# An antibody Fv against a DUF4164 family protein

The starting design is an antibody Fv that lies across the helices of its target, a DUF4164 family protein from Pseudomonadota. The long heavy-chain CDR3 loop makes most of the contact, flanked by heavy-chain CDR1 and the light-chain CDR2 region.

Target: MADGNDAQRELNEITGALDVLFTLRVEFATWLEEAQSEERKEELDNVFRHVAAMEEEFQRRREAIAKQLAGG

Starting design: VH: QVQLVQSGAEVKKPGASVKLSCKASGFTFTAYYISWVRQAPGQGLEWMGEIDPKSGETNYAQKFQGRVTITADTSTSTAYMELSSLRSEDTAVYYCARHLIYKPDPIGDGSIVLIISWGQGTLVTVSS VL: DIQMTQSPSSLSASVGDKVTITCHASQGISDSLAWYQQKPGKAPKPLIYAASRLLSGVPSRFSGGGSGADYTLTISSLQPEDFATYYCQQSYRYPITFGQGTKVEIK

Here is the predicted structure of the unmutated complex.
């Protein structure tokens, strides 16, 4: 479908996105340590879980592209 | 608030086993890896192993392979570490900790691990 | 196993001094390095991950640098509360390993 140059570009872009998502996961986990109310804790934990889910999906996509490039 | 509350101090004889607990609260237990790290008196930190509570997958330092078992009970948000065949050099404070992990290279080696919060530590003393 | 060697093992410095601690890995670790601070009788606390990324809430006088096999922790202006032992930690390859620690004493 995409040629090797396009696949490599997509791999680079997804890798950059995953790095940002991990940084966000760290930030929300850190802010959870500081939270003063149960409502604040639930909000931060909820955002953390959504970031983690996006990260998992992007990791699956990255793995698929990396296999395509290695196998192809 | 985020807490990792560990079980109390233990005194053991050589050859015995010890099983320590680590009760988590204030965060989604299955969203983090749980590590066990020990520190002998006056010494540095030594990583023993980890568990992903979501999958049950474990990794152990080879030094402890065969003597250490790390488990997690998601229904109680509690991690456990059991160390068998204790020796005097196993005398240490044992920490549980939650950590975040990210693999920057999808095929190669390398993970970024940040141990973000630690329990209070449990002293295990092994003496005859 | 990847051996982590910190230098110096201990140091004394005055409030306001710049302090640099180095961490040498026995092979390249591609920025898979964190720094921790431990005060006597307490559990360690994280300062830096991915070699140079400062955690929220950590004072900006702390910074991390380096690459490959050689990394540094710098405290730009030492404060009385920075008396502690500092550890580097690699996670490039299992087992996760720590440096032996650097004890910072304030004169």
């Amino acid at each position: 479908m995409a040629d090797g140059n396009d696949a490599q570009r997509e791999l680079n872009e997804i890798t950059g996105a995953l790095d940002v998502l991990f940084t966000l996961r760290v930030e929300f986990a850190t802010w959870l340590e500081e939270a003063q109310s149960e409502e604040r804790k639930e909000e931060l934990d909820n955002v953390f879980r959504h970031v983690a889910a996006m990260e998992e999906e992007f990791q699956r996509r990255r793995e698929a592209i990396a296999k395509q490039l290695a196998g192809g | 608030q985020v807490q990792l509350v560990q079980s109390g101090a233990e005194v053991k004889k050589p050859g015995a086993s010890v099983k320590l607990s680590c009760k988590a609260s204030g965060f989604t237990f299955t969203a983090y890896y749980i590590s066990w790290v020990r520190q002998a008196p006056g010494q540095g930190l030594e990583w023993m192993g980890e568990i992903d509570p979501k999958s049950g997958e474990t990794n152990y330092a080879q030094k402890f392979q065969g003597r250490v078992t790390i488990t997690a009970d998601t229904s109680t948000s509690t991690a456990y570490m059991e160390l068998s065949s204790l020796r005097s050099e196993d005398t240490a404070v044992y920490y549980c900790a939650r950590h975040l992990i990210y693999k920057p290279d999808p095929i190669g080696d390398g993970s970024i691990v940040l141990i973000i919060s630690w329990g209070q530590g449990t002293l295990v003393t092994v003496s005859s | 196993d990847i051996q982590m060697t910190q230098s110096p093992s201990s140091l004394s410095a005055s409030v306001g001094d710049k302090v640099t601690i180095t961490c040498h890995a026995s092979q390249g670790i591609s920025d898979s390095l964190a720094w921790y601070q431990q005060k006597p009788g307490k559990a360690p606390k994280p300062l830096i991950y991915a070699a140079s990324r400062l955690l929220s809430g950590v004072p900006s006088r702390f910074s991390g640098g380096g690459s490959g096999a050689d990394y540094t922790l710098t405290i730009s202006s030492l404060q009385p509360e920075d008396f502690a032992t500092y550890y580097c930690q690699q996670s490039y390859r299992y087992p996760i390993t720590f440096g032996q620690g650097t004890k910072v004493e304030i004169k």

Residues are numbered sequentially along each chain, without an antibody numbering scheme. All structures and binding outcomes here are computed, not measured. Each round is compared with the parent, the best design so far.

## The heavy-chain loops

Round 1 puts valine in place of heavy-chain Ala31 and glutamine in place of heavy-chain Tyr102. The short version: better predicted binding. Valine offers more hydrophobic surface to target Phe48. Glutamine keeps tyrosine's contact with target Phe22, gives up Leu18, and hydrogen-bonds to the Asp19 side chain instead of its backbone. Either substitution could be responsible, and both carry forward.

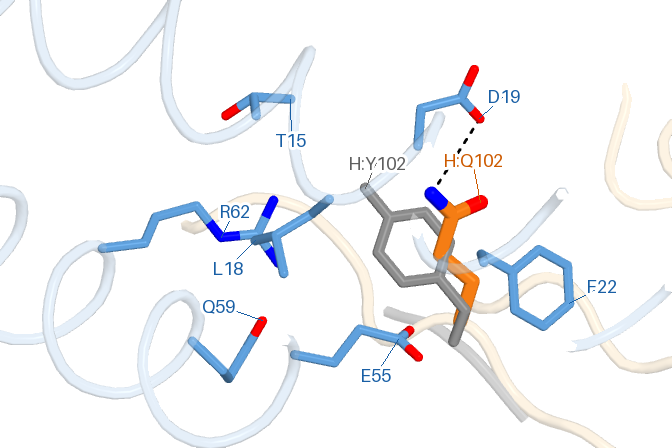
Glutamine in place of heavy-chain Tyr102 near target Asp19 and Phe22, with the old side chain gray, the new one orange and target residues blue. Dashes in these pictures mark polar contacts in a single prediction; only those that persist from model to model count as bonds in the text.

Round 2 puts lysine in place of heavy-chain Ile101, leucine in place of Pro104 and tyrosine in place of Ile107. What these do is boost predicted binding. Positions 101 and 104 keep their backbone hydrogen bonds to target Arg25 and Arg62, while Tyr107 restores a contact with target Ala66 lost in round 1. Heavy-chain Gln102 now reaches target Leu18 and Glu55, although heavy-chain Lys54 loses its salt bridge to Glu56. The loop may be better seated overall, and all three substitutions join the parent.

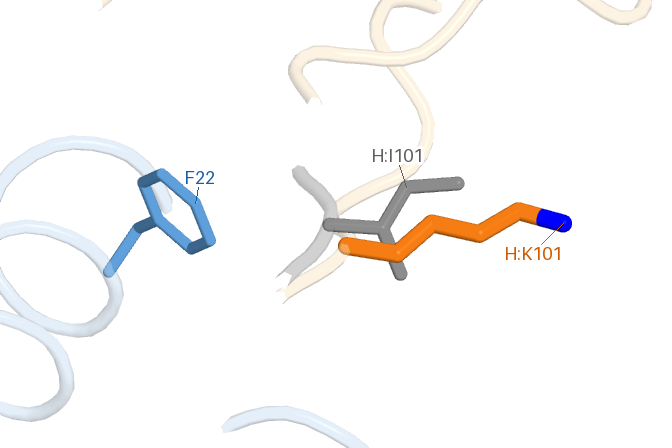
Lysine in place of heavy-chain Ile101, with target Phe22.

In round 3, with valine in place of heavy-chain Leu100 and asparagine in place of Leu104, predicted binding is about the same as the parent's. Valine loses target Val26 but still rests against Phe22 and Phe48. Asparagine drops the backbone bond to target Arg62, perhaps offset by a new salt bridge from heavy-chain Lys103 to target Glu63. The parent stands.

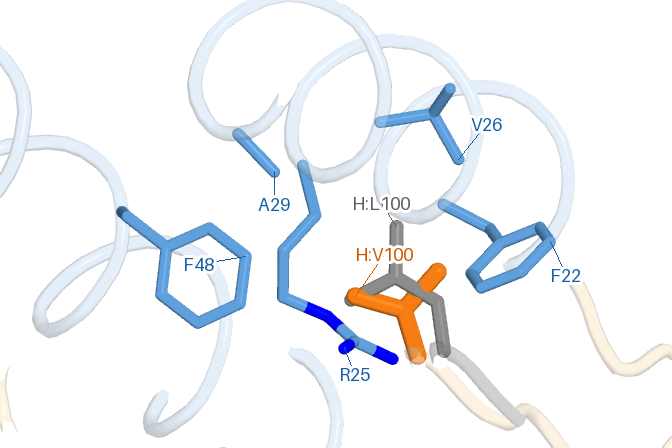
Valine in place of heavy-chain Leu100, among target Phe22, Val26 and Phe48.

Under round 4's asparagine in place of heavy-chain Lys54 and tyrosine in place of Gln102, modelled binding is unaffected. Neither residue at 54 holds a steady contact. Tyrosine covers target Leu18 and Phe22 without glutamine's hydrogen bonds, so aromatic packing may substitute for them. Neither change is kept.

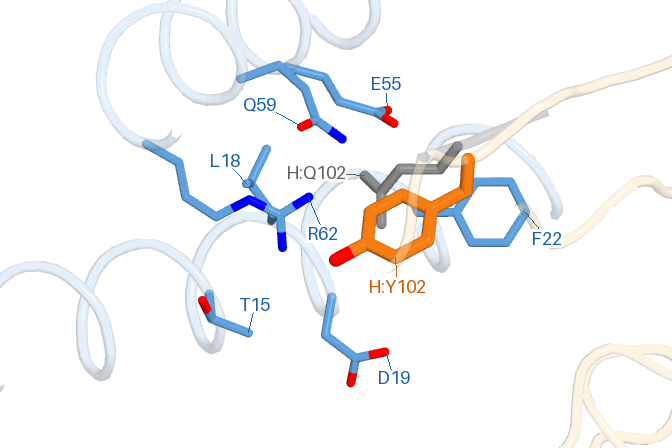
Tyrosine in place of heavy-chain Gln102, near target Leu18, Phe22 and Glu55.

## Both chains along target residues 18 to 34

Round 5 tries lysine in place of light-chain Arg53. In short: no predicted change in binding. Lysine reproduces the salt bridge to target Asp19 and the hydrogen bond to Thr23, suggesting that either long cation serves. Arginine stays.

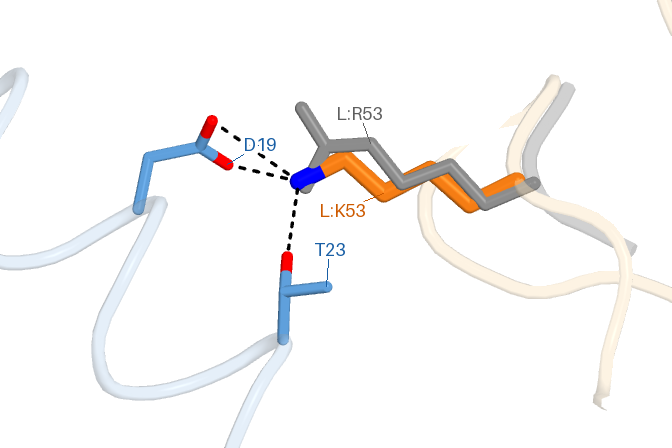
Lysine in place of light-chain Arg53, beside target Asp19 and Thr23.

Round 6 puts aspartate in place of heavy-chain Gln102 and histidine in place of light-chain Tyr49. The pair reduces predicted binding. Histidine preserves the packing against target Phe22 and Val26. Aspartate, however, loses glutamine's hydrogen bonds and sets a negative charge near target Asp19 and Glu55. Repulsion is the likelier cause, and both substitutions are dropped.

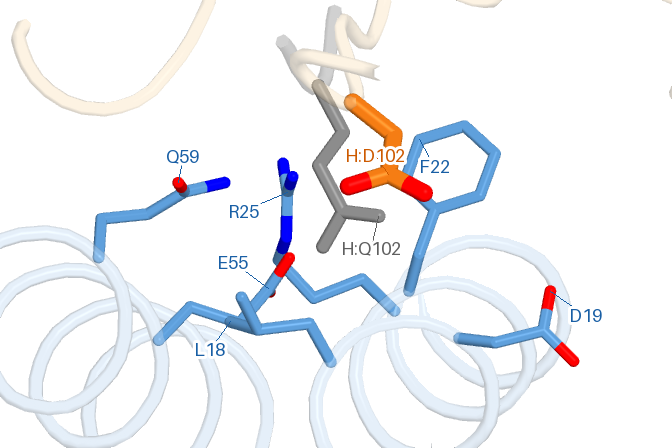
Aspartate in place of heavy-chain Gln102, near target Asp19 and Glu55.

Round 7 has tyrosine in place of heavy-chain Arg98, valine in place of heavy-chain Leu114 and methionine in place of light-chain Leu55. With these, computed binding roughly matches the parent's. The salt bridge from position 98 to target Glu33 disappears, and valine only grazes target Val26. Methionine moves into contact with Val26 and may partly compensate. None is adopted.

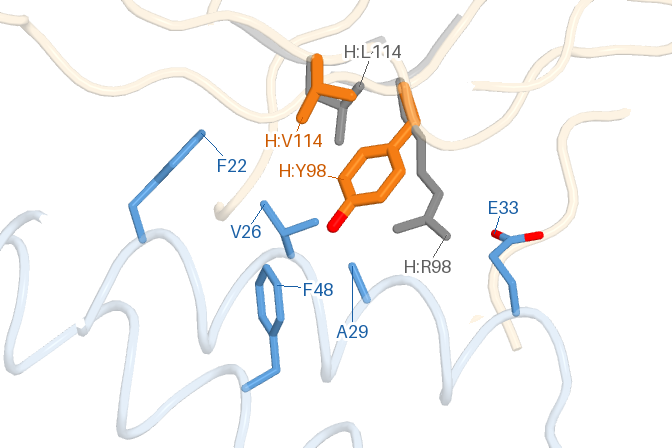
Tyrosine in place of heavy-chain Arg98 and valine in place of Leu114, near target Val26, Ala29 and Glu33.

Under asparagine in place of light-chain Tyr49, in round 8, expected binding is unchanged. The smaller side chain largely withdraws from target Phe22 and Val26, so the ring's packing appears dispensable. Tyrosine remains in the parent.

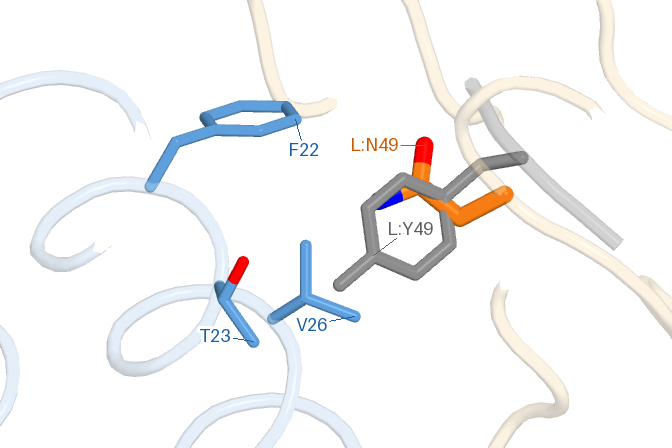
Asparagine in place of light-chain Tyr49, with target Phe22, Thr23 and Val26.

The short version for round 9, alanine in place of light-chain Ser56: no difference in modelled binding. Serine only brushes the surface around target Thr30 and Trp31 in this parent, as does alanine, so the hydroxyl seems to add little. Serine stays.

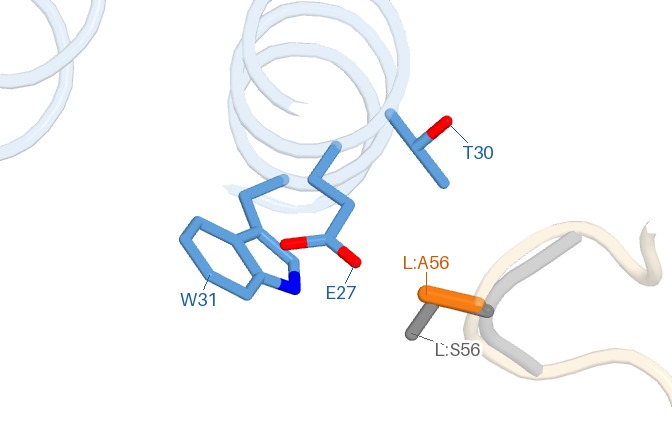
Alanine in place of light-chain Ser56, near target Glu27, Thr30 and Trp31.

## The length of heavy-chain CDR3 and its neighbours

What serine in place of heavy-chain Ile112 does, in round 10, is leave predicted binding as it was. Packing against target Phe22 fades, and heavy-chain Gln102 lets go of target Leu18 and Glu55. Gains elsewhere, including the salt bridge from heavy-chain Lys103 to target Glu63, may balance this. The parent is retained.

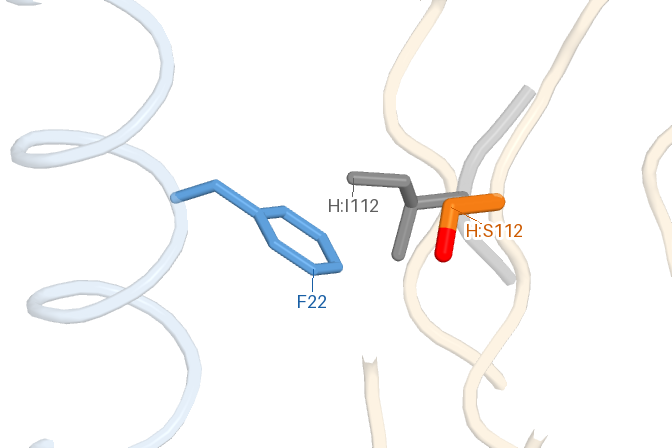
Serine in place of heavy-chain Ile112, beside target Phe22.

In round 11, with alanine in place of heavy-chain Pro106 and serine in place of Tyr107, modelled binding stays level with the parent's. Both positions lose target Ala66, while alanine still meets Arg62 and Glu63. Covering Ala66 thus looks optional, which argues against crediting round 2 to that contact alone. Neither substitution carries forward.

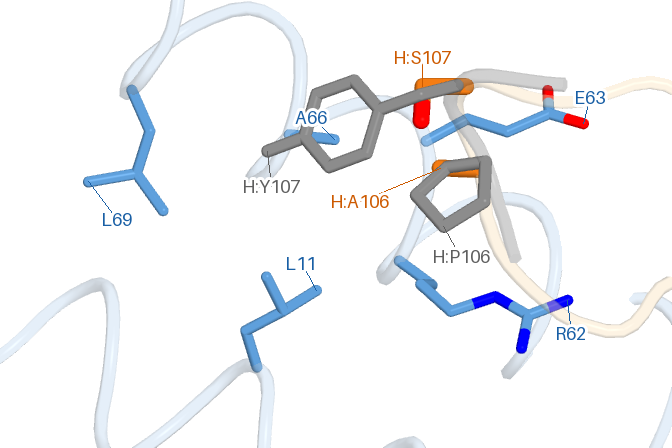
Alanine in place of heavy-chain Pro106 and serine in place of Tyr107, near target Arg62, Glu63 and Ala66.

Under round 12's alanine in place of heavy-chain Leu100, predicted binding is far worse. Leucine spans target Phe22, Val26 and Phe48, whereas alanine reaches only Phe22. Valine also lost Val26 in round 3 without evident cost, so the likely problem is a hydrophobic pocket left unfilled toward Phe48. Leucine stays.

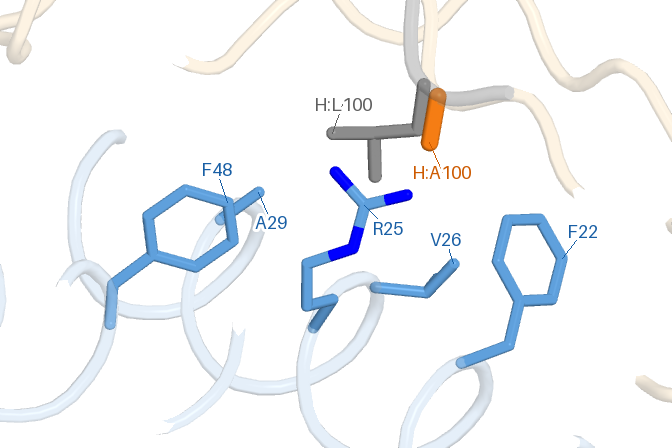
Alanine in place of heavy-chain Leu100, among target Phe22, Val26 and Phe48.

Round 13 combines glutamate in place of heavy-chain Lys54, alanine in place of heavy-chain Leu100 and arginine in place of light-chain Tyr49. In short: much worse computed binding. Position 54 still has no steady partner, and arginine keeps tyrosine's packing while adding a hydrogen bond to target Thr23. Alanine again loses target Val26 and Phe48, which round 12 suggests is enough to explain the drop. The set is discarded.

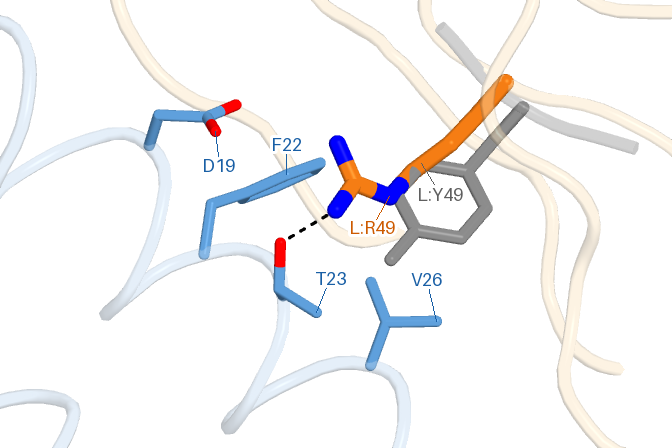
Arginine in place of light-chain Tyr49, near target Phe22, Thr23 and Val26.

Round 14 puts phenylalanine in place of heavy-chain Tyr32 and leucine in place of Pro106. Together they lower predicted binding. Phenylalanine retains target Ala29 and Phe48, and leucine retains Arg62 and Ala66 but loses Glu63. These small differences do not clearly explain the result. Since alanine was tolerated at 106, leucine's bulk or the missing tyrosine hydroxyl is a better guess than the loss of proline's rigidity. Neither is kept.

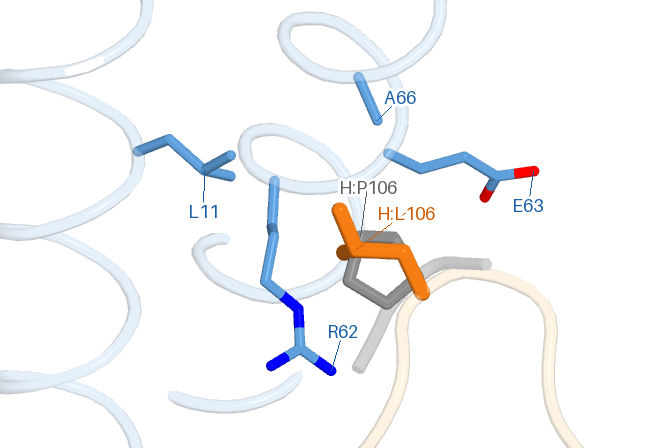
Leucine in place of heavy-chain Pro106, near target Arg62, Glu63 and Ala66.

With threonine in place of heavy-chain Ser111, in round 15, computed binding is stronger than the parent's. Neither residue makes steady contact with the target. Elsewhere, heavy-chain Arg98, Lys103 and Ile116 gain contacts with target Ala29, Glu63 and Thr30, respectively, but these also appear in rounds that bring no gain. The contacts leave the cause open, though the branched side chain may steady the loop. This design becomes the parent.

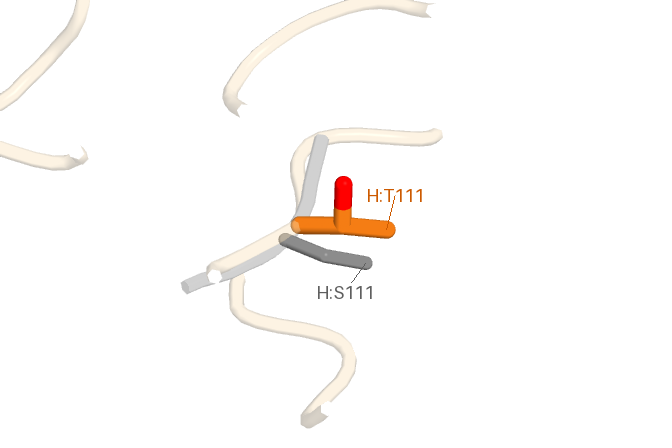
Threonine in place of heavy-chain Ser111, with no target residue close enough to draw.

Round 16 brings tryptophan in place of heavy-chain Lys101, arginine in place of heavy-chain Gln102 and glutamate in place of light-chain Ser56. Under these, expected binding is far worse. Tryptophan keeps the backbone bond to target Arg25, and glutamate settles against Thr30 and Trp31. Arginine forms a salt bridge to target Asp19 but abandons Leu18 and Glu55, while heavy-chain Lys103 loses a backbone bond to Gln59. The bulkier residues may displace the loop, though no single one can be blamed. The parent stands.

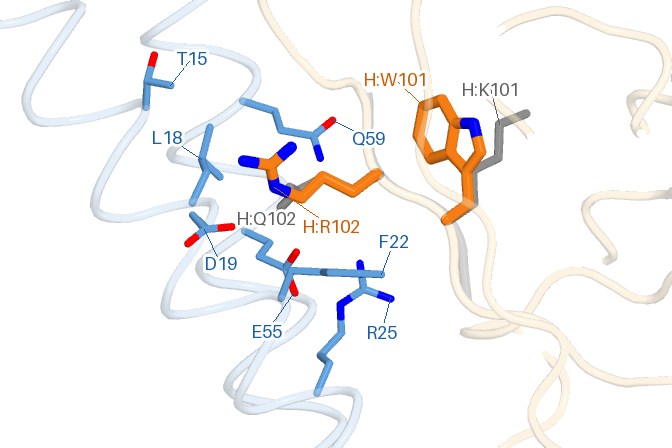
Arginine in place of heavy-chain Gln102 and tryptophan in place of Lys101, near target Asp19, Phe22 and Arg25.

Round 17 puts leucine in place of heavy-chain Val31, tryptophan in place of Lys101 and arginine in place of Ile116. The short version: predicted binding is far weaker. Positions 31 and 101 keep their partners. Arginine gains a hydrogen bond to target Thr30 and contact with Glu33 but leaves Ala29, as does heavy-chain Tyr32, and heavy-chain Thr28 loses its packing against target Arg49. Tryptophan is suspect because it also features in round 16, but it is never tested alone. None is adopted.

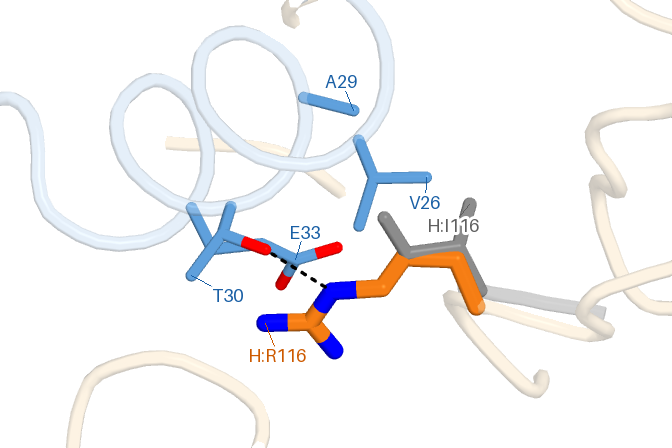
Arginine in place of heavy-chain Ile116, near target Ala29, Thr30 and Glu33.

## The whole interface

The best design is the one from round 15, with a confidently modelled interface and far better predicted binding than the start. It carries heavy-chain Val31, Lys101, Gln102, Leu104, Tyr107 and Thr111, and an unchanged light chain.

Final design: VH: QVQLVQSGAEVKKPGASVKLSCKASGFTFTVYYISWVRQAPGQGLEWMGEIDPKSGETNYAQKFQGRVTITADTSTSTAYMELSSLRSEDTAVYYCARHLKQKLDPYGDGTIVLIISWGQGTLVTVSS VL: DIQMTQSPSSLSASVGDKVTITCHASQGISDSLAWYQQKPGKAPKPLIYAASRLLSGVPSRFSGGGSGADYTLTISSLQPEDFATYYCQQSYRYPITFGQGTKVEIK

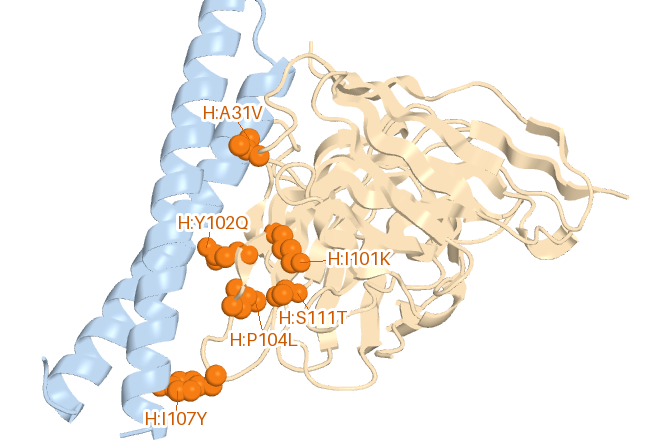
The final complex, with the target pale blue, the binder pale orange and side chains that differ from the start as orange spheres.

Above all, the predictions favor a branched hydrophobic side chain at heavy-chain 100, large enough to bridge target Phe22 and Phe48. Heavy-chain Val31 and Tyr32 add to the packing on Phe48. Heavy-chain 102 suits a neutral glutamine or tyrosine between target Asp19 and Glu55, and light-chain 53 accepts either arginine or lysine facing Asp19. The backbone of heavy-chain 101, 103 and 104 holds target Arg25, Gln59 and Arg62, and threonine is preferred over serine at heavy-chain 111. Light-chain 49 and 56 and heavy-chain 107 and 112 tolerate smaller side chains.

The predictions most clearly disfavor alanine at heavy-chain 100. On evidence from combined substitutions only, they also counsel against a charge at heavy-chain 102, tryptophan at 101, and phenylalanine at 32 paired with leucine at 106.